Student: The target is a MarR family transcriptional regulator from Thomasclavelia, possibly just one domain of it: MTEPQWQILSKNIQLFHSFARMILTQEKLRSLTANEMEIISHIYLSKEHQTPLSISQATNMKKEAVSRSLKNLFNKKLLNKIKCPFDERSYYLIITPRGLLEMDKNYQILLKPYIFLKQELGEETFHNLIQSIEKANSLFKLYKEMESINEIL

The starting design is an antibody Fv: VH: QVQLQESGPGLVKPSETLSLTCTVSGGSNGLYHDSWIRQPPGKGLEWIGYIINDGQTVYNPSLKSRVTISVDTAKNQFSLNLNSVTAADTAVYYCARNSYGDLLSGGSGGITSVWGQGTPVTVSS VL: DIVMTQSPLSLPVTPGEPASMSCRSSQSLQDDDGINDLDWYLQKPGQSPQLLIYLNTDRASGVSDRFSGSGSGTNFTLKISRVEAEDVGVYYCMQEYDLQITFGPGTKVDIK

Predicted starting complex, target first:
């Protein structure tokens, strides 16, 4: 009993969308935006003091997005600042204890569906799933590059 | 199970540098900062400073000119250097780790605080 | 610089009865969301301090529900609903509102 190839591919598209929707729906439960999480995580992992400029350079975010995200993080008391002793226009960003607690809560939300999948699929099956996604992402990067070359020609 | 142990000399001469090391065992699967705290004989607790992960330091302003906290990740250690000590620096010195949840367990968040036993340090000629 | 004070400095208690102690800060520890950055520690005789309460009201893991924190702004209270012999020690409040951390002078709790 063989279905037409287009029907099989269409079901696969819907399967992919269902999987992605689950992950994105879980991510919407966060109290911090994706940009806020990226900024505060970068600060935590850095060995050097960070400034608004260094955040913009490291994350490739536009300065306006960085400024807006930092304003929100300060208002929530998740970051604080120390004046740079050599440049009054610049300041160093410090994660507060409340910032660390909020980061943990948000990471728990992001990790839960993946921890569940690892537990239910088992280590080997989960690893193979992640490897397949990684390979697919690499192939899509190539696909996009080839599309750009064809457009120029 | 995180455990902390202070080590270093119990006697330091005035004007010298006090150097202490805290060895961390058990590790952390999450976010943390590591602190040094001291308690003069018969007195209350005084925060010295903390280091977030292995990078950013925050120091007590009254000690900032004399204090350095650093990390040796290869040895799972963090250290305190306090320069130019006087008799006023005589205290029991504690290291502590505040951990913010456990990212890999999927369990509830919250703060845990684990302290070393404390190491007495006397500043005397 | 945030100054922390505690009262009473010495608190004699009777096992089985409630106990209460106060902590005051020289400026508000409350943020715009109504959260207060105040912690309570207990140092039992001969031991290192242990965390009881963080963010004014949240009990640390493994801490008895006999302990509760309350208050806001500049005035905070730690309550023990029913004192036990193991509750003897010095109770410190601590603030983490800004980058500076300060402890109160402590309330020494003794059985009478």
């Amino acid at each position: 009993m063989t279905e037409p190839q287009w029907q099989i591919l269409s079901k696969n598209i819907q399967l992919f969308h269902s999987f992605a929707r689950m992950i994105l729906t879980q991510e919407k439960l966060r109290s911090l935006t994706a940009n806020e999480m990226e900024i505060i995580s970068h600060i935590y992992l850095s060995k050097e003091h960070q400034t608004p400029l260094s955040i913009s350079q490291a994350t490739n975010m536009k300065k306006e997005a960085v400024s807006r995200s930092l304003k929100n993080l300060f208002n929530k008391k998740l970051l604080n600042k120390i004046k740079c002793p050599f440049d009054e226009r610049s300041y160093y960003l410090i994660i507060t204890p409340r910032g660390l607690l909020e980061m943990d809560k948000n990471y728990q939300i992001l990790l839960k569906p993946y921890i569940f999948l690892k537990q239910e699929l088992g280590e080997e099956t989960f690893h193979n799933l992640i490897q397949s996604i990684e390979k697919a992402n690499s192939l899509f990067k190539l696909y996009k590059e080839m599309e750009s070359i064809n457009e120029i020609l | 199970q995180v455990q902390l142990q202070e080590s270093g000399p119990g006697l330091v001469k005035p004007s010298e540098t006090l150097s202490l090391t805290c060895t961390v065992s058990g590790g952390s699967n999450g976010l943390y900062h590591d602190s040094w705290i001291r308690q003069p004989p018969g007195k209350g607790l005084e925060w010295i400073g903390y280091i977030i992960n292995d990078g950013q330091t925050v120091y007590n302003p009254s000690l900032k000119s004399r204090v350095t906290i650093s990390v040796d990740t290869a040895k799972n250690q963090f250290s305190l250097n306090l320069n130019s000590v006087t008799a006023a620096d005589t205290a029991v010195y504690y290291c502590a780790r505040n951990s913010y949840g456990d990212l890999l367990s999927g369990g509830s968040g919250g703060i845990t605080s684990v302290w070393g036993q404390g190491t007495p340090v006397t500043v005397s000629s | 610089d945030i100054v922390m004070t505690q009262s009473p400095l010495s608190l004699p208690v009777t096992p089985g009865e409630p106990a209460s102690m106060s902590c005051r800060s020289s400026q508000s520890l409350q943020d715009d969301d109504g959260i207060n950055d105040l912690d309570w520690y207990l140092q039992k005789p001969g031991q290192s301090p242990q965390l009881l309460i963080y963010l004014n009201t949240d009990r640390a893991s493994g801490v008895s529900d006999r302990f509760s924190g309350s208050g806001s702004g500049t005035n905070f209270t730690l309550k023990i609903s029913r004192v036990e012999a193991e509750d003897v020690g010095v109770y410190y409040c601590m603030q983490e509102y800004d980058l500076q951390i300060t402890f109160g002078p402590g309330t020494k709790v003794d059985i009478k």

How does it sit on the target?

Tutor: Every complex here is modelled, so structures and outcomes alike are computed, not measured. Numbering runs sequentially along each chain.

VH Leu31, in CDR-H1, lies against target Tyr44, Leu100, Met103 and Asp104. In CDR-H2, VH Asn53 and Gln56 hydrogen-bond to the target backbone, and VH Asp54 forms a salt bridge with target Lys47. In CDR-H3, VH Tyr100 covers target Pro97, Leu100 and Leu101, while VH Leu103 meets target Asp104 and Tyr107. VL Asp31 and Asp37 pair with target Arg98.

Student: Which way does predicted affinity move with leucine in place of VH Gly30?

Tutor: Nowhere much; it stays about level. The glycine grazes target Tyr44, whereas the leucine makes a backbone hydrogen bond to it, and VH Leu103 gains contact with target Gln108 and Leu111. These additions bring no clear benefit, so the starting design remains the parent sequence.

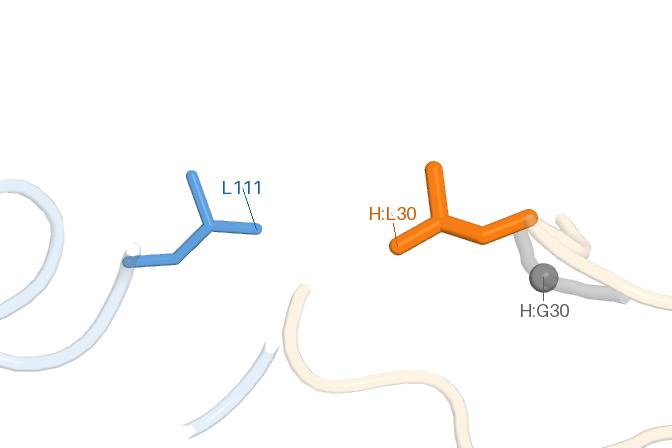
Leucine in place of VH Gly30, with the old residue gray, the new one orange and target Leu111 blue. These views use one predicted model apiece and draw its polar contacts as dashes; a bond that most other predictions lack is treated as absent in the text.

Student: Is predicted binding increased, decreased or unchanged by valine in place of VH Leu103?

Tutor: Decreased. Valine keeps target Tyr107 and picks up Leu111, but no longer rests against Asp104. A shorter side chain probably spans this stretch of helix less well. The leucine stays.

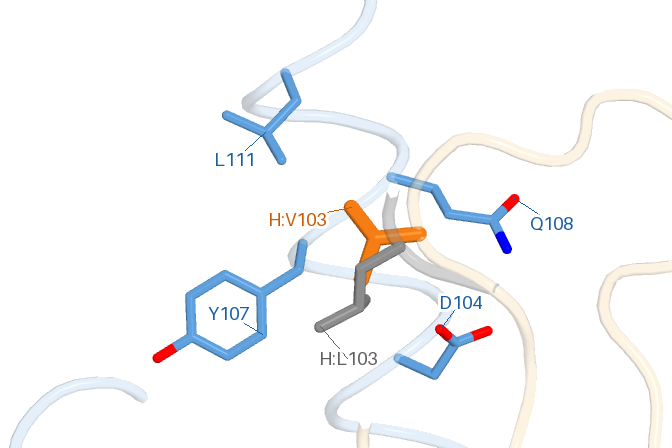
Valine in place of VH Leu103, with target Asp104, Tyr107, Gln108 and Leu111.

Student: Describe the change in predicted affinity with serine in place of VH Gly109.

Tutor: Predicted affinity rises. Both residues only brush target Asp104, so the contacts don't explain it. Serine allows fewer backbone shapes than glycine and might steady CDR-H3. This mutation joins the parent sequence.

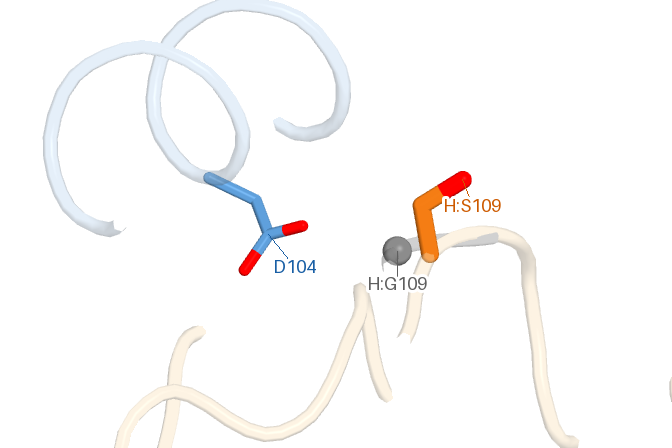
Serine in place of VH Gly109, with target Asp104.

Student: So if I introduce asparagine in place of VH Gly30 and tryptophan in place of VH Tyr32, does binding go down?

Tutor: Yes, it is predicted to drop sharply. Position 30 still only skims target Tyr44, and the tryptophan lacks the tyrosine's backbone hydrogen bond to that residue. Despite new packing around target Pro97, contacts with target Ile43, Lys47 and Tyr107 are lost elsewhere. The larger ring may shift the binder, but this round cannot separate the mutations. Neither is kept.

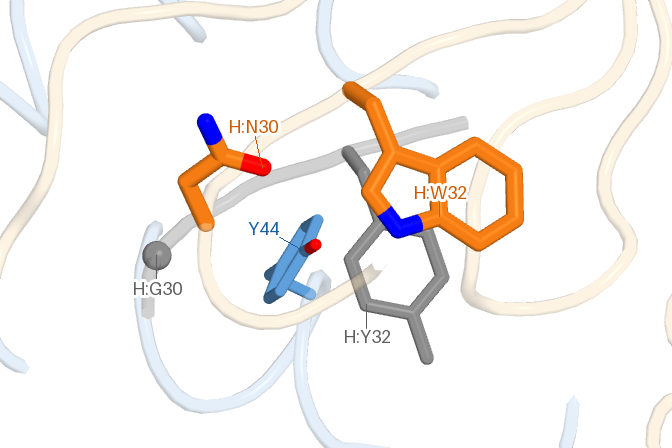
Tryptophan in place of VH Tyr32 and asparagine in place of VH Gly30, with target Tyr44.

Student: Which direction does predicted affinity take with lysine in place of VH Leu103 and glutamate in place of VL Asp33?

Tutor: Steeply downward. In the parent sequence, the leucine lies against target Asp104, Tyr107 and Leu111, and the aspartate forms a salt bridge with target Arg98. The lysine finds no lasting partner, and the glutamate merely grazes target Lys76. Either the lost packing or the lost charge pair could be responsible, and both mutations are dropped.

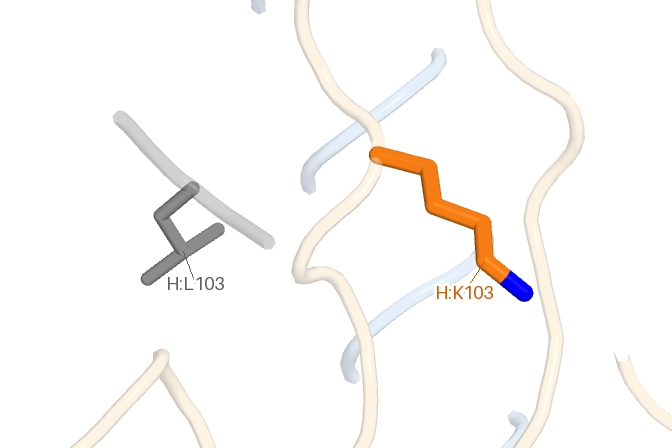
Lysine in place of VH Leu103, with the old binder laid onto the new pose and no target residue near enough to draw.

Student: How would you classify the predicted effect on binding of arginine in place of VH Leu31?

Tutor: Greatly decreased. The leucine nestles among target Tyr44, Leu100, Met103, Asp104 and Tyr107, but with arginine the binder cannot be placed reliably. Burying a charge in this mostly hydrophobic patch is probably costly, even with an aspartate nearby. The parent sequence stands.

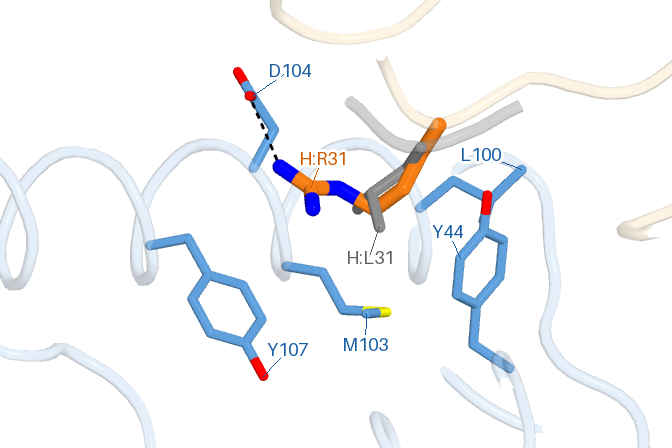
Arginine in place of VH Leu31, with target Tyr44, Leu100, Met103, Asp104 and Tyr107.

Student: What happens to predicted affinity with proline in place of VH Leu103?

Tutor: It falls. Of the leucine's target partners, proline keeps Tyr107 but gives up Asp104 and Leu111, and backbone hydrogen bonds rearrange elsewhere. Its compact ring probably lacks the reach, as valine seems to, and may also bend the loop. It is not carried forward.

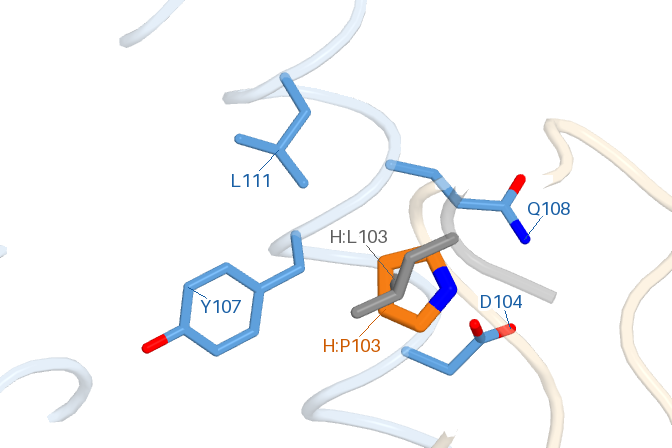
Proline in place of VH Leu103, with target Asp104, Tyr107, Gln108 and Leu111.

Student: If I put phenylalanine in place of VH Leu31, does binding go down?

Tutor: No, it is predicted to go up. Phenylalanine meets the same target residues as leucine, and its larger, uncharged ring plausibly fills the space by target Tyr44 and Tyr107 more fully. Elsewhere, VH Asp102 gains a backbone hydrogen bond to target Asp104 and VL Asp98 bonds to target Asn80, while VH Asp54 loses packing against target Lys47. The parent sequence takes the phenylalanine.

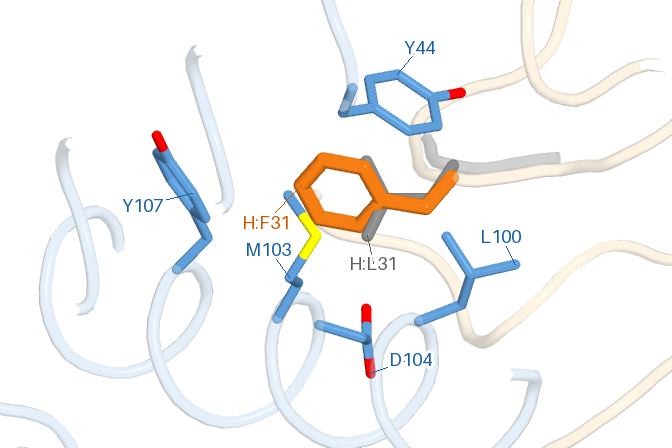
Phenylalanine in place of VH Leu31, with target Tyr44, Leu100, Met103, Asp104 and Tyr107.

Student: Where does predicted affinity move with glycine in place of VH Phe31 and proline in place of VL Asp33?

Tutor: Far downward. No trustworthy arrangement of the complex emerges. Glycine removes the ring from the hydrophobic patch, and proline removes the charge that pairs with target Arg98. Both losses could matter, though their shares are unknown. The parent sequence is unchanged.

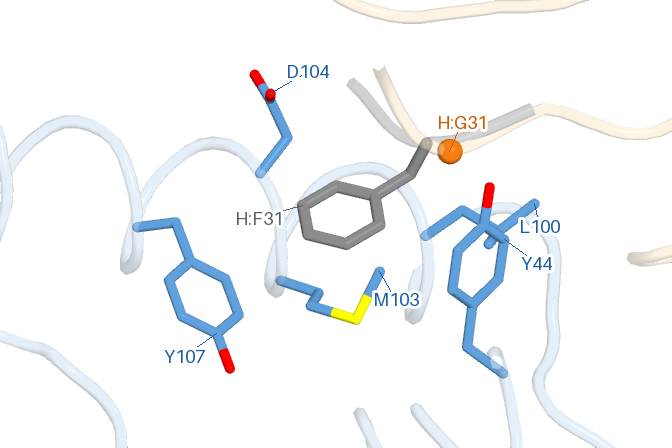
Glycine in place of VH Phe31, with target Tyr44, Leu100, Met103, Asp104 and Tyr107.

Student: Classify the predicted effect on binding of isoleucine in place of VH Thr57 together with aspartate in place of VL Glu96.

Tutor: Increased. Like the threonine, isoleucine lightly touches target His49 and Ile94, and it also brushes target Ile82. The shorter acid still rests on target Pro97. Nearby, VH Gln56 now packs against target Ile43 and Ile95, and in CDR-H3, VH Ser108 gains a backbone hydrogen bond to target Gln108, though the bond to target Asn80 disappears. The benefit may be indirect, and neither mutation can be credited alone. Both enter the parent sequence.

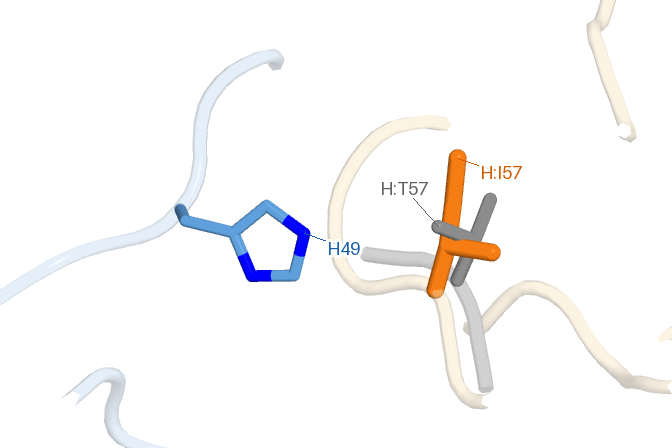
Isoleucine in place of VH Thr57, with target His49.

Student: Describe how predicted affinity responds to asparagine in place of VH Asp54.

Tutor: Predicted affinity falls. The salt bridge with target Lys47 gives way to packing against target Tyr44, and hydrogen bonds to the backbone of target Ile43 and Tyr44 are lost, although other contacts form. Asparagine is similar in size but neutral, which suggests that the charge helps position CDR-H2. The aspartate stays.

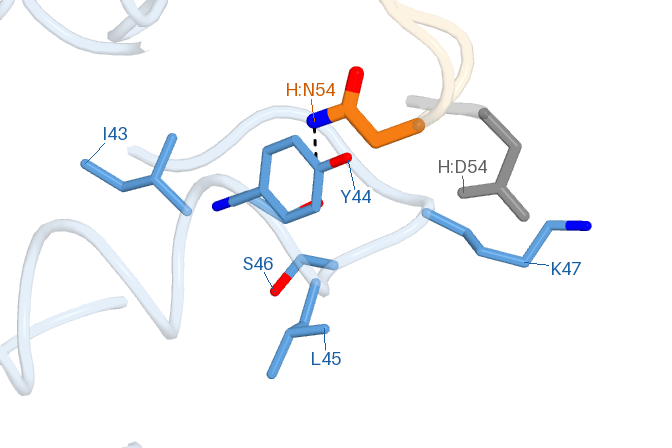
Asparagine in place of VH Asp54, with target Ile43, Tyr44, Leu45, Ser46 and Lys47.

Student: So with tyrosine in place of VL Gln100, does binding go down?

Tutor: No, it is expected to hold roughly steady. The glutamine has no consistent target contact, and tyrosine only just reaches target Ile82, probably too lightly to matter. The mutation is not adopted.

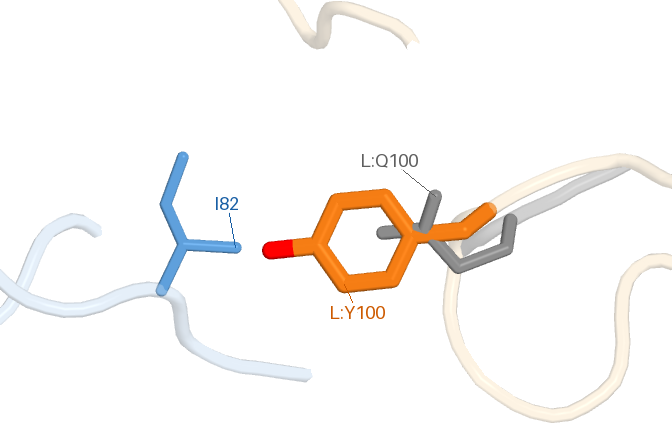
Tyrosine in place of VL Gln100, with target Ile82.

Student: Which way does predicted affinity go with leucine in place of VH Gly106?

Tutor: It more or less stays put. The glycine skims target Gln108, while leucine settles against target Lys112 and Ile115. However, VH Asp102 loses its backbone hydrogen bond to target Asp104, so gain and loss may cancel. The parent sequence keeps glycine.

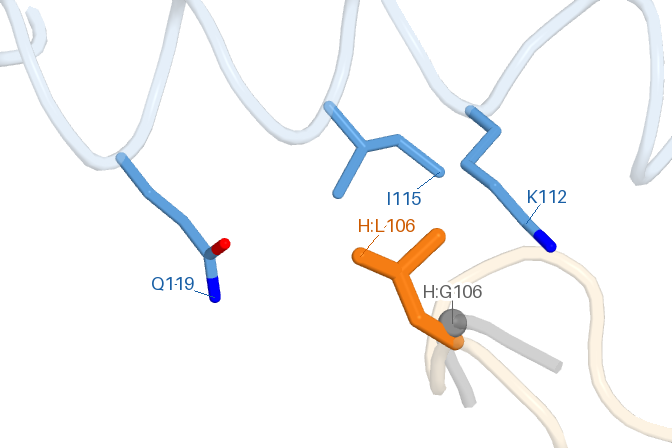
Leucine in place of VH Gly106, with target Lys112, Ile115 and Gln119.

Student: Is predicted binding increased, decreased or unchanged with lysine in place of VH Leu103 on its own?

Tutor: Decreased. The leucine's packing against target Asp104, Tyr107 and Leu111 is replaced by glancing contact with target Asp104, Gln108, Leu111 and Ile115. Lysine has length, but its charged tip probably suits this surface poorly. The drop is smaller than in the paired round, though the parent sequence differs too. Leucine is retained.

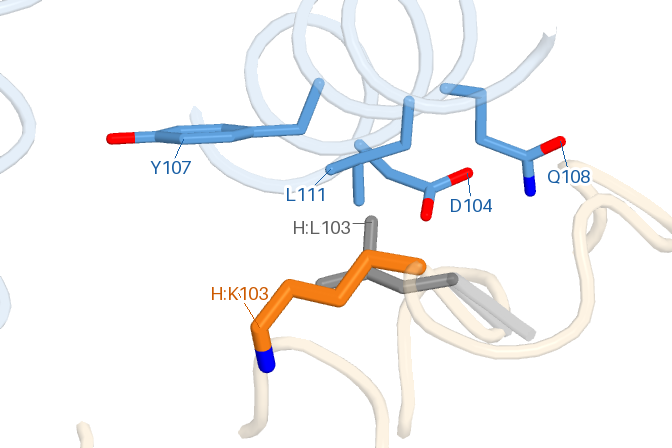
Lysine in place of VH Leu103, with target Asp104, Tyr107, Gln108 and Leu111.

Student: Which design is best overall?

Tutor: The one with phenylalanine in place of VH Leu31, isoleucine in place of VH Thr57, serine in place of VH Gly109 and aspartate in place of VL Glu96. Its interface is modelled with confidence, and it is predicted to bind far better than the start.

Its sequence is: VH: QVQLQESGPGLVKPSETLSLTCTVSGGSNGFYHDSWIRQPPGKGLEWIGYIINDGQIVYNPSLKSRVTISVDTAKNQFSLNLNSVTAADTAVYYCARNSYGDLLSGGSSGITSVWGQGTPVTVSS VL: DIVMTQSPLSLPVTPGEPASMSCRSSQSLQDDDGINDLDWYLQKPGQSPQLLIYLNTDRASGVSDRFSGSGSGTNFTLKISRVEAEDVGVYYCMQDYDLQITFGPGTKVDIK

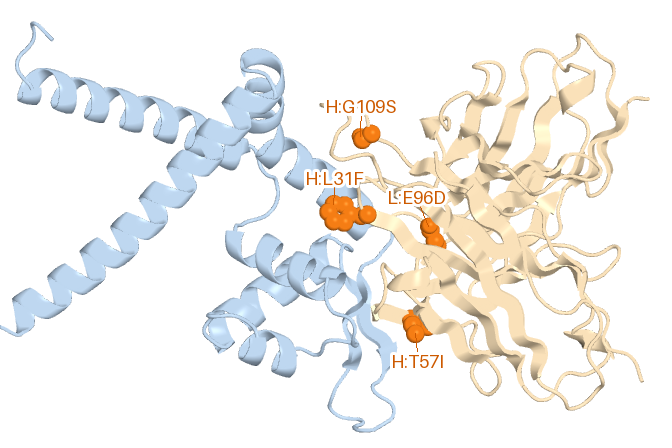
The whole final complex, with the target pale blue, the binder pale orange and side chains that differ from the start as orange spheres.

Student: What does this target want from a binder?

Tutor: The predictions favor a large hydrophobic side chain at VH 31, facing target Tyr44, Leu100, Met103 and Tyr107, with phenylalanine ahead of leucine. At VH 103 they favor leucine, nonpolar and long enough to span target Asp104 to Leu111, and at VH 54 a negative charge facing target Lys47. Serine at VH 109 and the pairing of VH Ile57 with VL Asp96 also help, for less clear reasons.

The modelled interface also features backbone contacts from VH Asn53 and Gln56, packing by VH Tyr100, and CDR-L1 aspartates beside target Arg98, though no round isolates their roles.

The predictions argue against positive charge at VH 31 or 103, shortening VH 103, and neutralizing VH 54. Extra bulk at the fringe, whether leucine at VH 30 or 106 or tyrosine at VL 100, adds contact without a clear predicted gain.